Designing an antibody Fv against a Sphingomonas DUF6894 family protein

The starting design is a pair of antibody variable domains that has no reliably predicted way of sitting on its target, a DUF6894 family protein from Sphingomonas. All structures and binding effects described here are computed, not measured.

Target: MPQFFLHLHECGRVTRDEEGFEFASVDDARQEAIRSARDIMCGTMHDGTLCLGCHIEVQDARGGPSFVVPFREAVRVSED

Starting design: VH: DVQLQESGPGLVKPSQSLSLTCSVTGYSLTNFDGLNWIRQFPGNKLEWMGYIFYSGETTYNPSLKNRVSITRDTSKNQFFLKLNSVTAEDTARYYCTRLDDDGLYWGQGTLVTVSA VL: DIVMTQSQKFMSTSVGDRVSITCKASQNVGKFLAWYQQKPGQSPKLLIYSISKRDTGVPDRFTGSGSGTDFTLTINNMKSEDLADYFCQQNFVEPRTFGAGTKLELK

The predicted pose of the binder on its target:
């Protein structure tokens, strides 16, 4: 199965995924990036912070295009 | 089976623009794919030029960012490269490449010569 | 930009030999190192990614090794069909960069 790396970008800091994940498809990798962003946001909400400007960079180990999953696109934010 | 075919004029005059098309057949280029443009100079040196995501978002090699644009026509399953203000140093074989669930695909490349 | 250096432009070899092609990155690229093979008249073809993982259909005589900045592609039991140009590439950061290539030739 293809290998993908999910790198976390937080306020100019990058936490590189050195272990990687195996997914059957790019879409599966994207869904995992969405889930990971949501998990991180859940964790930081306990400290009263939410980084909507953060993102996960999804990189295919085979040298394909990288794409990003912005935290603000991983959730739906309602007002009122 | 995915196939990539680059096409465009083989000869371009200096100071003009180079325009190439990458036509993709055999596999749907739906929402999660992206495409690179890579060129190979005489002497075999390879240079990554940039890529375009499914979303239409692009990123470019900084050495080319003021001259290069990559666009997509999803209705025709085509991707385009435009390189402005070319010189003889832009003479190269131009490839499009794509990675999906089944593999990494390279086109056969198209030679572009920049000469007066 | 990360510079990828393949110090030998040409290597002379014989069928059956063990051949090692080296690549050095100007800074740490982690595991984001790939090797491409390009036979005469053909497009480049991915051989190895993530330093040591073979792409589908690549014979097991091709092995990748190394870490950080120093990487090696090894061909065990060299065959005539392995005569080609070999390029390393880093995918750690943009712009993605390639080595200048190493051409394998018969002695």
């Amino acid at each position: 199965m293809p290998q993908f790396f999910l790198h976390l970008h937080e306020c100019g800091r990058v936490t590189r995924d050195e272990e990687g994940f195996e997914f059957a498809s790019v879409d599966d990798a994207r869904q995992e990036a969405i889930r990971s962003a949501r998990d991180i946001m859940c964790g930081t909400m306990h400290d009263g912070t939410l980084c909507l400007g953060c993102h996960i960079e999804v990189q295919d180990a085979r040298g394909g295009p990288s794409f990003v999953v912005p935290f603000r696109e991983a959730v739906r934010v309602s007002e009122d | 089976d995915v196939q990539l075919q680059e096409s465009g004029p083989g000869l371009v005059k200096p100071s003009q623009s180079l325009s190439l098309t990458c036509s993709v057949t055999g596999y749907s280029l739906t929402n999660f794919d992206g495409l690179n443009w890579i060129r190979q100079f005489p002497g075999n040196k390879l240079e990554w030029m940039g890529y375009i995501f499914y979303s239409g978002e692009t990123t470019y090699n900084p050495s080319l960012k003021n001259r290069v644009s990559i666009t997509r026509d999803t209705s025709k399953n085509q991707f385009f490269l435009k390189l402005n203000s070319v010189t003889a140093e832009d003479t190269a074989r131009y490839y499009c490449t794509r990675l999906d669930d089944d593999g990494l695909y390279w086109g056969q490349g198209t030679l572009v010569t920049v000469s007066a | 930009d990360i510079v990828m250096t393949q110090s030998q432009k040409f290597m002379s070899t014989s069928v059956g030999d063990r051949v090692s092609i080296t690549c050095k990155a100007s800074q740490n690229v982690g595991k984001f190192l790939a090797w491409y093979q390009q036979k005469p008249g053909q497009s480049p073809k991915l051989l190895i990614y993530s330093i040591s993982k073979r792409d589908t259909g690549v014979p097991d005589r091709f092995t990748g090794s190394g870490s950080g900045t120093d990487f090696t592609l090894t061909i065990n039991n060299m065959k005539s069909e392995d005569l080609a140009d070999y390029f390393c590439q880093q995918n750690f950061v943009e712009p993605r960069t390639f080595g200048a290539g190493t051409k394998l030739e018969l002695k």

Residues are numbered sequentially along each chain, not by an antibody numbering scheme.

1. Q: What does heavy-chain F32Y do in CDR-H1? A: It scores about level with the start, which stays. The added hydroxyl does not give the antibody a settled position.

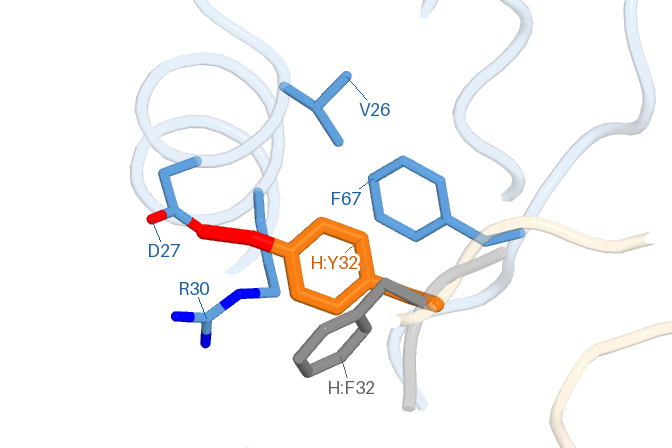
Heavy-chain F32Y near target Val26, Asp27, Arg30 and Phe67, with the old binder overlaid on the new pose (old side chain gray, new orange, target blue). In every panel, a dashed line is a polar contact in that particular model; some don't hold up in repeat predictions, and the text doesn't count them.

2. Q: How does heavy-chain G103F in CDR-H3 fare with light-chain D55G in CDR-L2? A: The pair scores below the start and is dropped. One loop gains a ring and the other loses a charge, but no dependable contacts explain the decline.

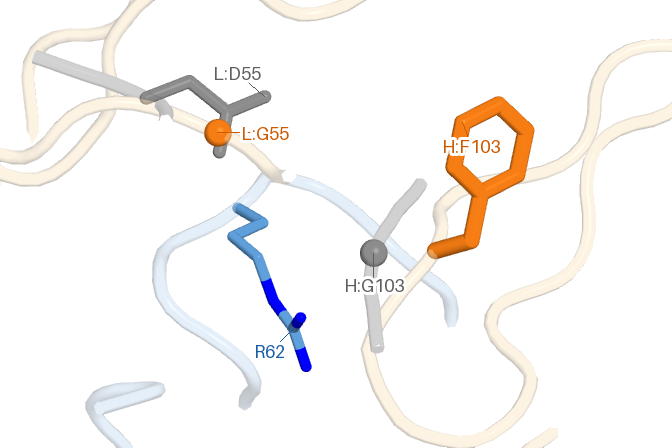
Heavy-chain G103F and light-chain D55G with target Arg62.

3. Q: What about heavy-chain L99V and light-chain F92L, in the two CDR3 loops? A: The score is essentially unchanged, so the start stays. Both side chains shrink while remaining hydrophobic, and the pose is still uncertain.

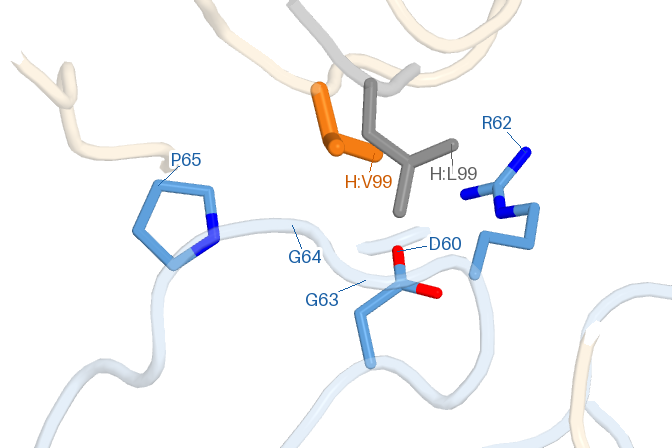
Heavy-chain L99V with target Asp60 and Arg62 through Pro65.

4. Q: What follows from heavy-chain G34R/D100Q, in CDR-H1 and CDR-H3? A: This variant scores below the start and is discarded. Both mutations make the binder more positive, but without a trustworthy pose the cause is unclear.

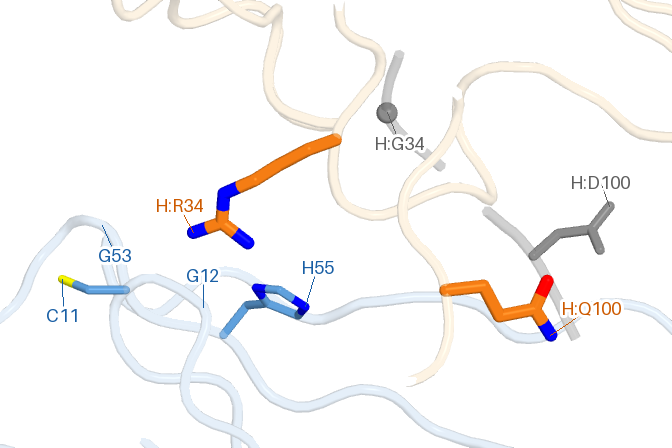
Heavy-chain G34R/D100Q near target Cys11, Gly12, Gly53 and His55, with the old binder overlaid on the new pose.

5. Q: And heavy-chain Y51H/G103V, in CDR-H2 and CDR-H3? A: It also scores below the start, again with no settled pose. Both variants that replace heavy-chain Gly103 lose ground, though each carries a second mutation.

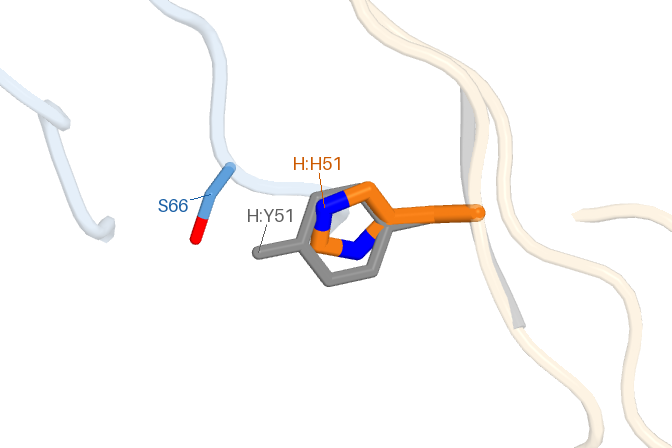
Heavy-chain Y51H near target Ser66, with the old binder overlaid on the new pose.

6. Q: What does light-chain F32L do in CDR-L1? A: It scores above the start and becomes the best design so far. A well-defined pose appears, with light-chain Leu32 against target Phe5, Gln59 and Ala61. Leucine probably fits this patch more easily than a rigid ring does.

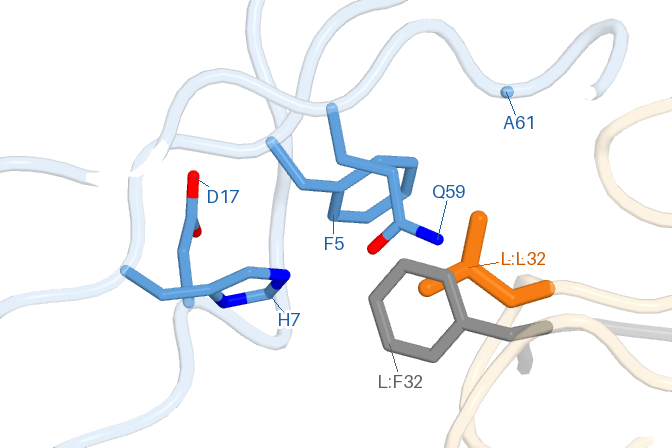
Light-chain F32L with target Phe5, Gln59 and Ala61.

7. Q: How do heavy-chain D100E and light-chain K31L compare? A: They score on a par with the best design so far and are not kept. Heavy-chain position 100 only grazes target Arg62 either way. Light-chain Leu31 keeps lysine's contact with target Phe5 but loses its hydrogen bond to the Glu19 backbone. Light-chain Glu94 also stops crowding the like-charged target Glu57, which may offset that loss.

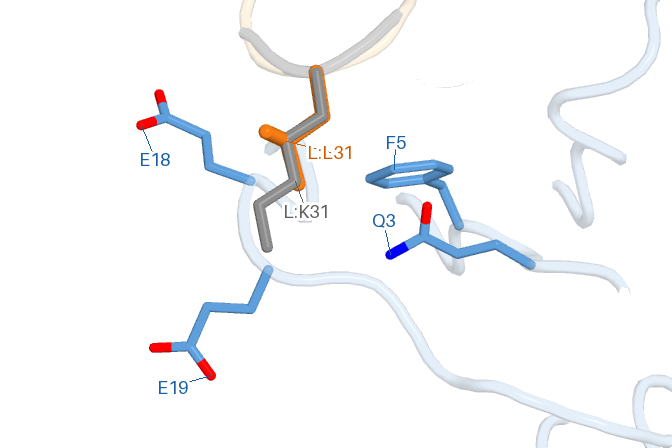
Light-chain K31L with target Phe5, Glu18 and Glu19.

8. Q: What happens with heavy-chain F53Y and light-chain Y49E/R96G? A: The variant scores far below the best design so far and is dropped. Heavy-chain Phe53 had rested on target Pro65 and Ser66. Light-chain Tyr49, a framework residue, had covered target Pro2, Ala61 and Arg62 and hydrogen-bonded to the Met1 backbone, while light-chain Arg96 bonded to the target Gly64 backbone. The pose is now uncertain, and no single mutation can be blamed.

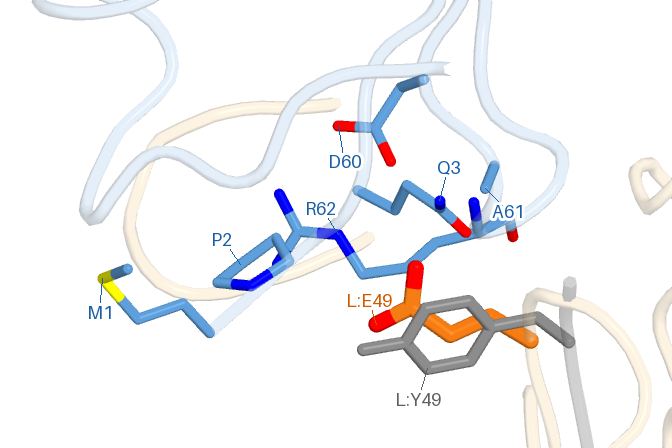
Light-chain Y49E with target Met1, Pro2, Ala61 and Arg62.

9. Q: Where does light-chain L32V/F92M land? A: It scores below the best design so far, which stays. No clear pose remains. Valine may be too short to reach target Phe5, Gln59 and Ala61, but the round also replaces light-chain Phe92, which lay against target Arg16 and hydrogen-bonded to it through its own backbone.

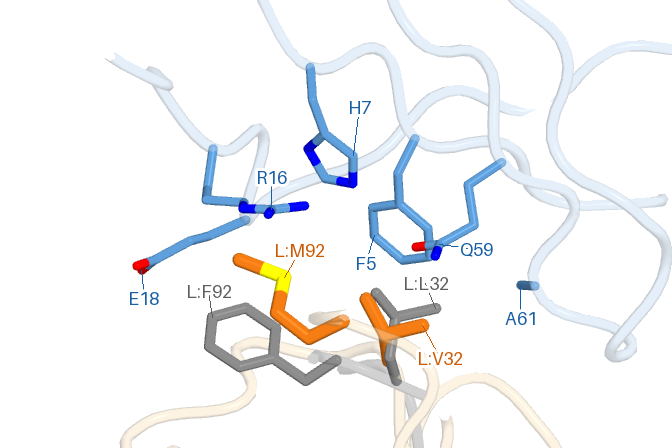
Light-chain L32V/F92M with target Phe5, Arg16, Gln59 and Ala61.

10. Q: What is the effect of heavy-chain L99E? A: It scores far below the best design so far and is discarded. The leucine had nestled against target Asp60, Arg62 and Gly64, and with glutamate the pose is lost. Burying a negative charge beside Asp60 probably costs more than Arg62 can repay.

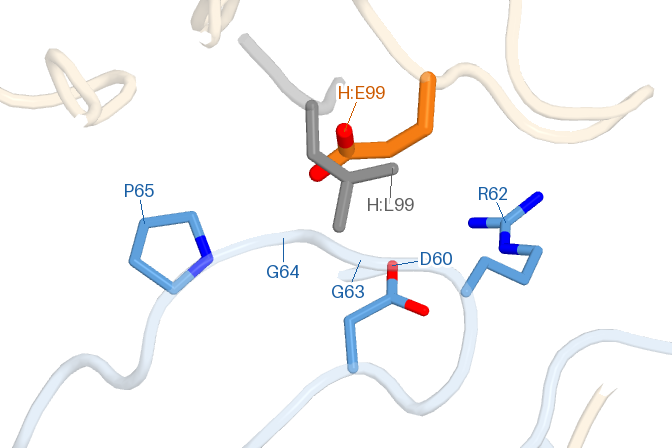
Heavy-chain L99E with target Asp60, Arg62 and Gly64.

11. Q: How does heavy-chain F32I/D100Q fare? A: It scores about the same as the best design so far and is not kept. Heavy-chain position 32 trades contact with target Val26 for contact with Asp27. Heavy-chain Gln100 skims target Arg62 just as aspartate did, suggesting that charge matters little here.

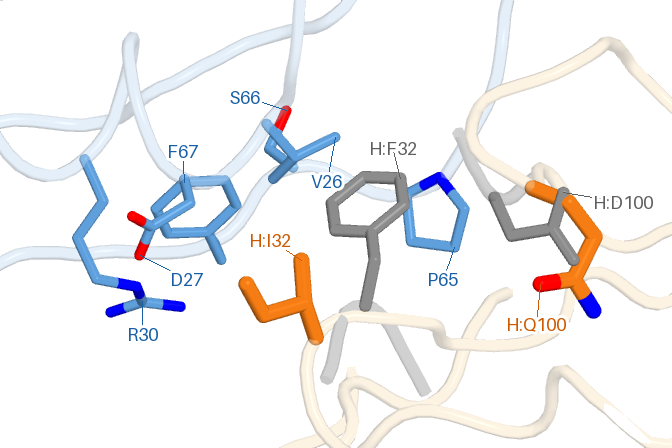
Heavy-chain F32I/D100Q with target Val26, Asp27 and Phe67.

12. Q: What does light-chain L32T do? A: It scores below the best design so far, so leucine stays. The pose becomes unreliable without the leucine against target Phe5, Gln59 and Ala61. Threonine, like valine, is short and branches near the backbone, so the patch seems to need leucine's reach.

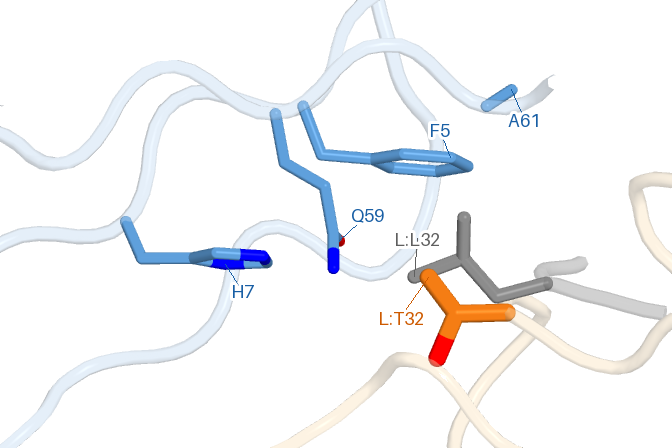
Light-chain L32T with target Phe5, Gln59 and Ala61.

13. Q: What comes of heavy-chain F32Y/F53L with light-chain R96Y? A: The trio scores above the best design so far and replaces it. Heavy-chain Tyr32 keeps target Val26 and adds Phe67, while heavy-chain Leu53 keeps target Pro65 and swaps Ser66 for Phe67. Light-chain Tyr96 gives up arginine's bond to the target Gly64 backbone and only brushes Gln59 and Ser66. Light-chain Asn91 gains a hydrogen bond to the target Ala61 backbone, and the Glu94 repulsion eases. Hydrophobic packing around Phe67 plausibly helps, though the credit cannot be divided.

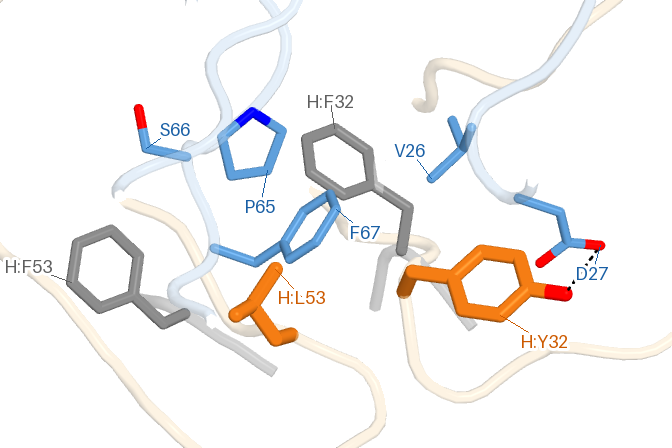
Heavy-chain F32Y/F53L with target Val26, Pro65 and Phe67.

14. Q: How about heavy-chain G34L with light-chain V93Y? A: They score above the best design so far, and both are carried forward. Heavy-chain Leu34 covers target Gly64 and Pro65, where glycine hardly reached. Light-chain Tyr93 lies against target Arg16, which valine only grazed. Both probably fill empty space. Light-chain Asn91 adds a bond to the target Gly63 backbone, and light-chain Lys31 now rests on target Glu19. Heavy-chain Leu99 shifts from target Gly64 to Gly63, while heavy-chain Asp101 loses its hold on target Ser25 and Val26.

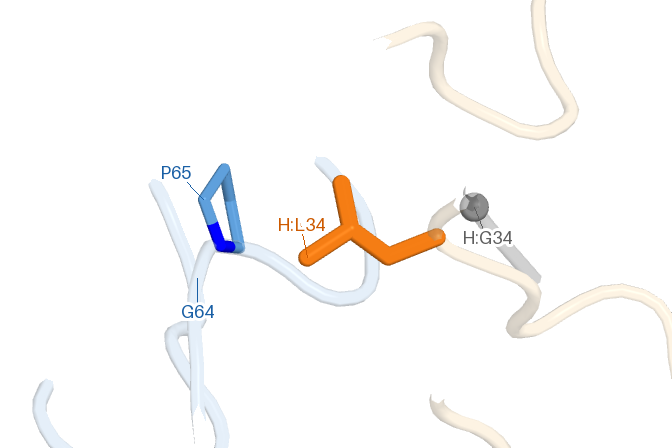
Heavy-chain G34L with target Gly64 and Pro65, the old binder overlaid on the new pose.

15. Q: What do heavy-chain L99Y and light-chain L32Q do together? A: They score far below the best design so far and are dropped. The pose is lost along with two leucines, the heavy-chain one on target Asp60, Arg62 and Gly63 and the light-chain one on target Phe5 and Ala61. Tyrosine may be too bulky, glutamine too polar, or both.

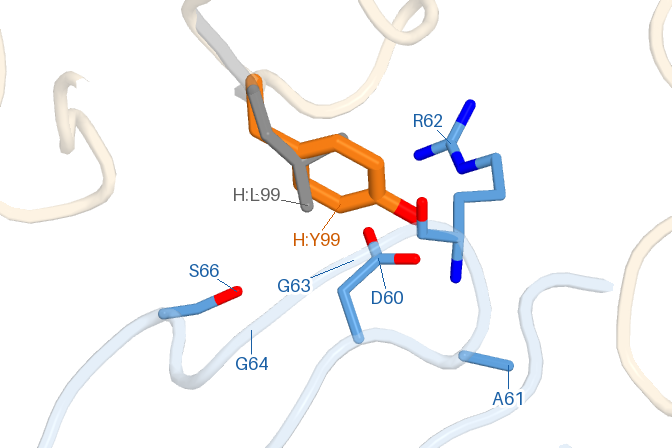
Heavy-chain L99Y near target Asp60, Arg62 and Gly63, with the variant overlaid on the earlier pose.

16. Q: And heavy-chain Y32T/L99Y with light-chain Y49L? A: This too scores far below the best design so far and is discarded, with no dependable pose. Heavy-chain Tyr32 had touched target Val26 and Phe67 and hydrogen-bonded to Asp27, and light-chain Tyr49 had covered target Ala61 and Arg62. L99Y recurs in a steep fall, but it is never tested alone.

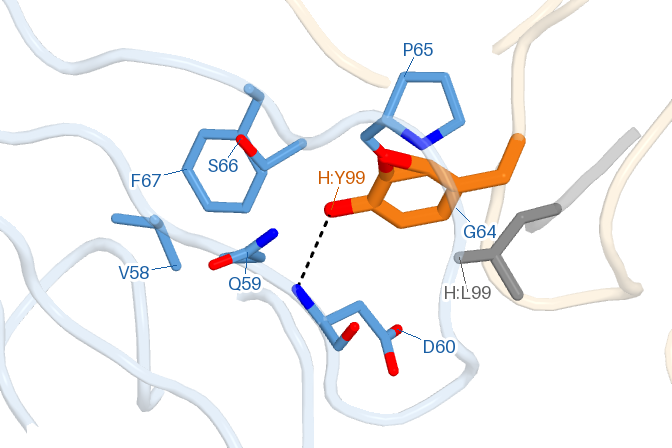
Heavy-chain L99Y with target Asp60, Gly64 and Pro65.

17. Q: What does heavy-chain S28P/D101S do, in CDR-H1 and CDR-H3? A: It scores above the best design so far and takes its place. Direct contacts explain little: position 28 has no lasting contact before or after, and Ser101 only grazes target Arg62, where aspartate also grazed Val26. Elsewhere, the heavy-chain Tyr32 backbone gains a hydrogen bond to target Ser66, and light-chain Asn28 gains one to target Glu18. The mutations may act through loop shape.

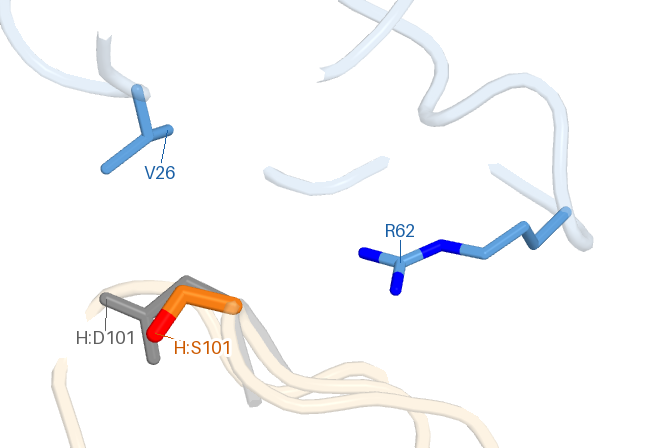
Heavy-chain D101S with target Val26 and Arg62.

18. Q: How do heavy-chain E57Y in CDR-H2 and light-chain Y93I fare? A: They score roughly level with the best design so far, which stays. Heavy-chain position 57 loses a faint contact with target Val68, and light-chain Ile93 only brushes target Arg16. The tyrosine's packing there seems dispensable in this combination.

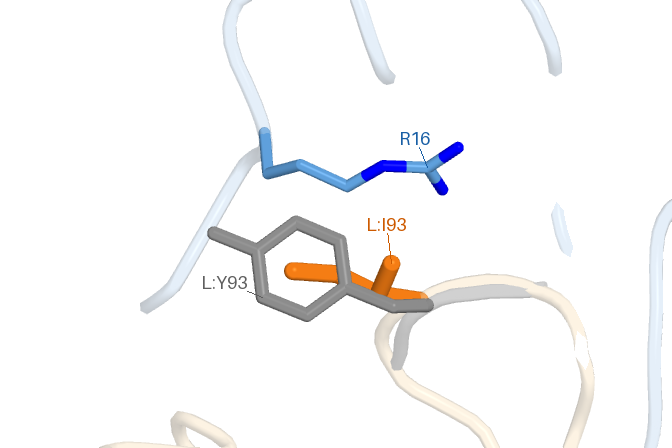
Light-chain Y93I with target Arg16.

The best design overall comes from round 17. It carries heavy-chain S28P/F32Y/G34L/F53L/D101S and light-chain F32L/V93Y/R96Y, scores far above the start, and has a confidently predicted interface.

Final design: VH: DVQLQESGPGLVKPSQSLSLTCSVTGYPLTNYDLLNWIRQFPGNKLEWMGYILYSGETTYNPSLKNRVSITRDTSKNQFFLKLNSVTAEDTARYYCTRLDSDGLYWGQGTLVTVSA VL: DIVMTQSQKFMSTSVGDRVSITCKASQNVGKLLAWYQQKPGQSPKLLIYSISKRDTGVPDRFTGSGSGTDFTLTINNMKSEDLADYFCQQNFYEPYTFGAGTKLELK

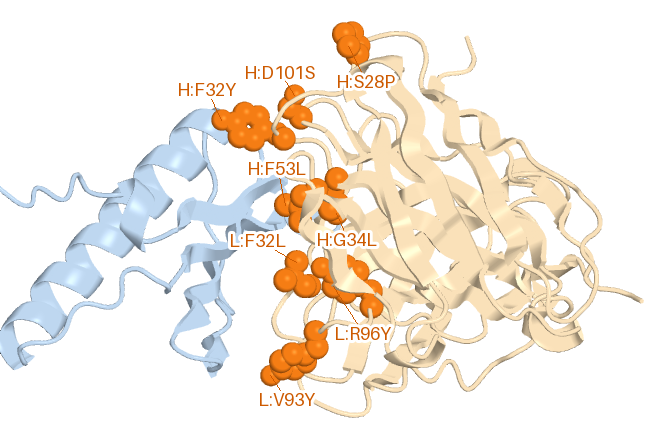
The whole final complex, target pale blue and binder pale orange, with side chains that differ from the start as orange spheres.

The predictions favor a binder that grips the target loop from Ala61 to Pro65 with uncharged side chains. Heavy-chain Leu99 meets Asp60, Arg62 and Gly63, and heavy-chain Leu34, Tyr51 and Leu53 gather around Pro65. Light-chain Leu46 and Tyr49 cover Arg62, light-chain Tyr96 rests on Gly64, and light-chain Asn91 hydrogen-bonds to the loop's backbone. Alongside, they favor leucine at light-chain position 32, against target Phe5 and Ala61.

At the edges, they favor a mix of packing and polar bonds. Heavy-chain Tyr32 touches target Val26 and Phe67 while hydrogen-bonding to Asp27 and Arg30. Light-chain Phe92 and Tyr93 flank target Arg16, and light-chain Lys31 and Lys53 form salt bridges with target Glu19 and Glu22, respectively. Light-chain Glu94 is again close to target Glu57, a possible weakness.

The clearest things to avoid are glutamate at heavy-chain position 99 and threonine or phenylalanine at light-chain position 32. Tyrosine at the first, valine or glutamine at the second, and replacing light-chain Tyr49 also look unfavorable, though that evidence comes only from combined mutations.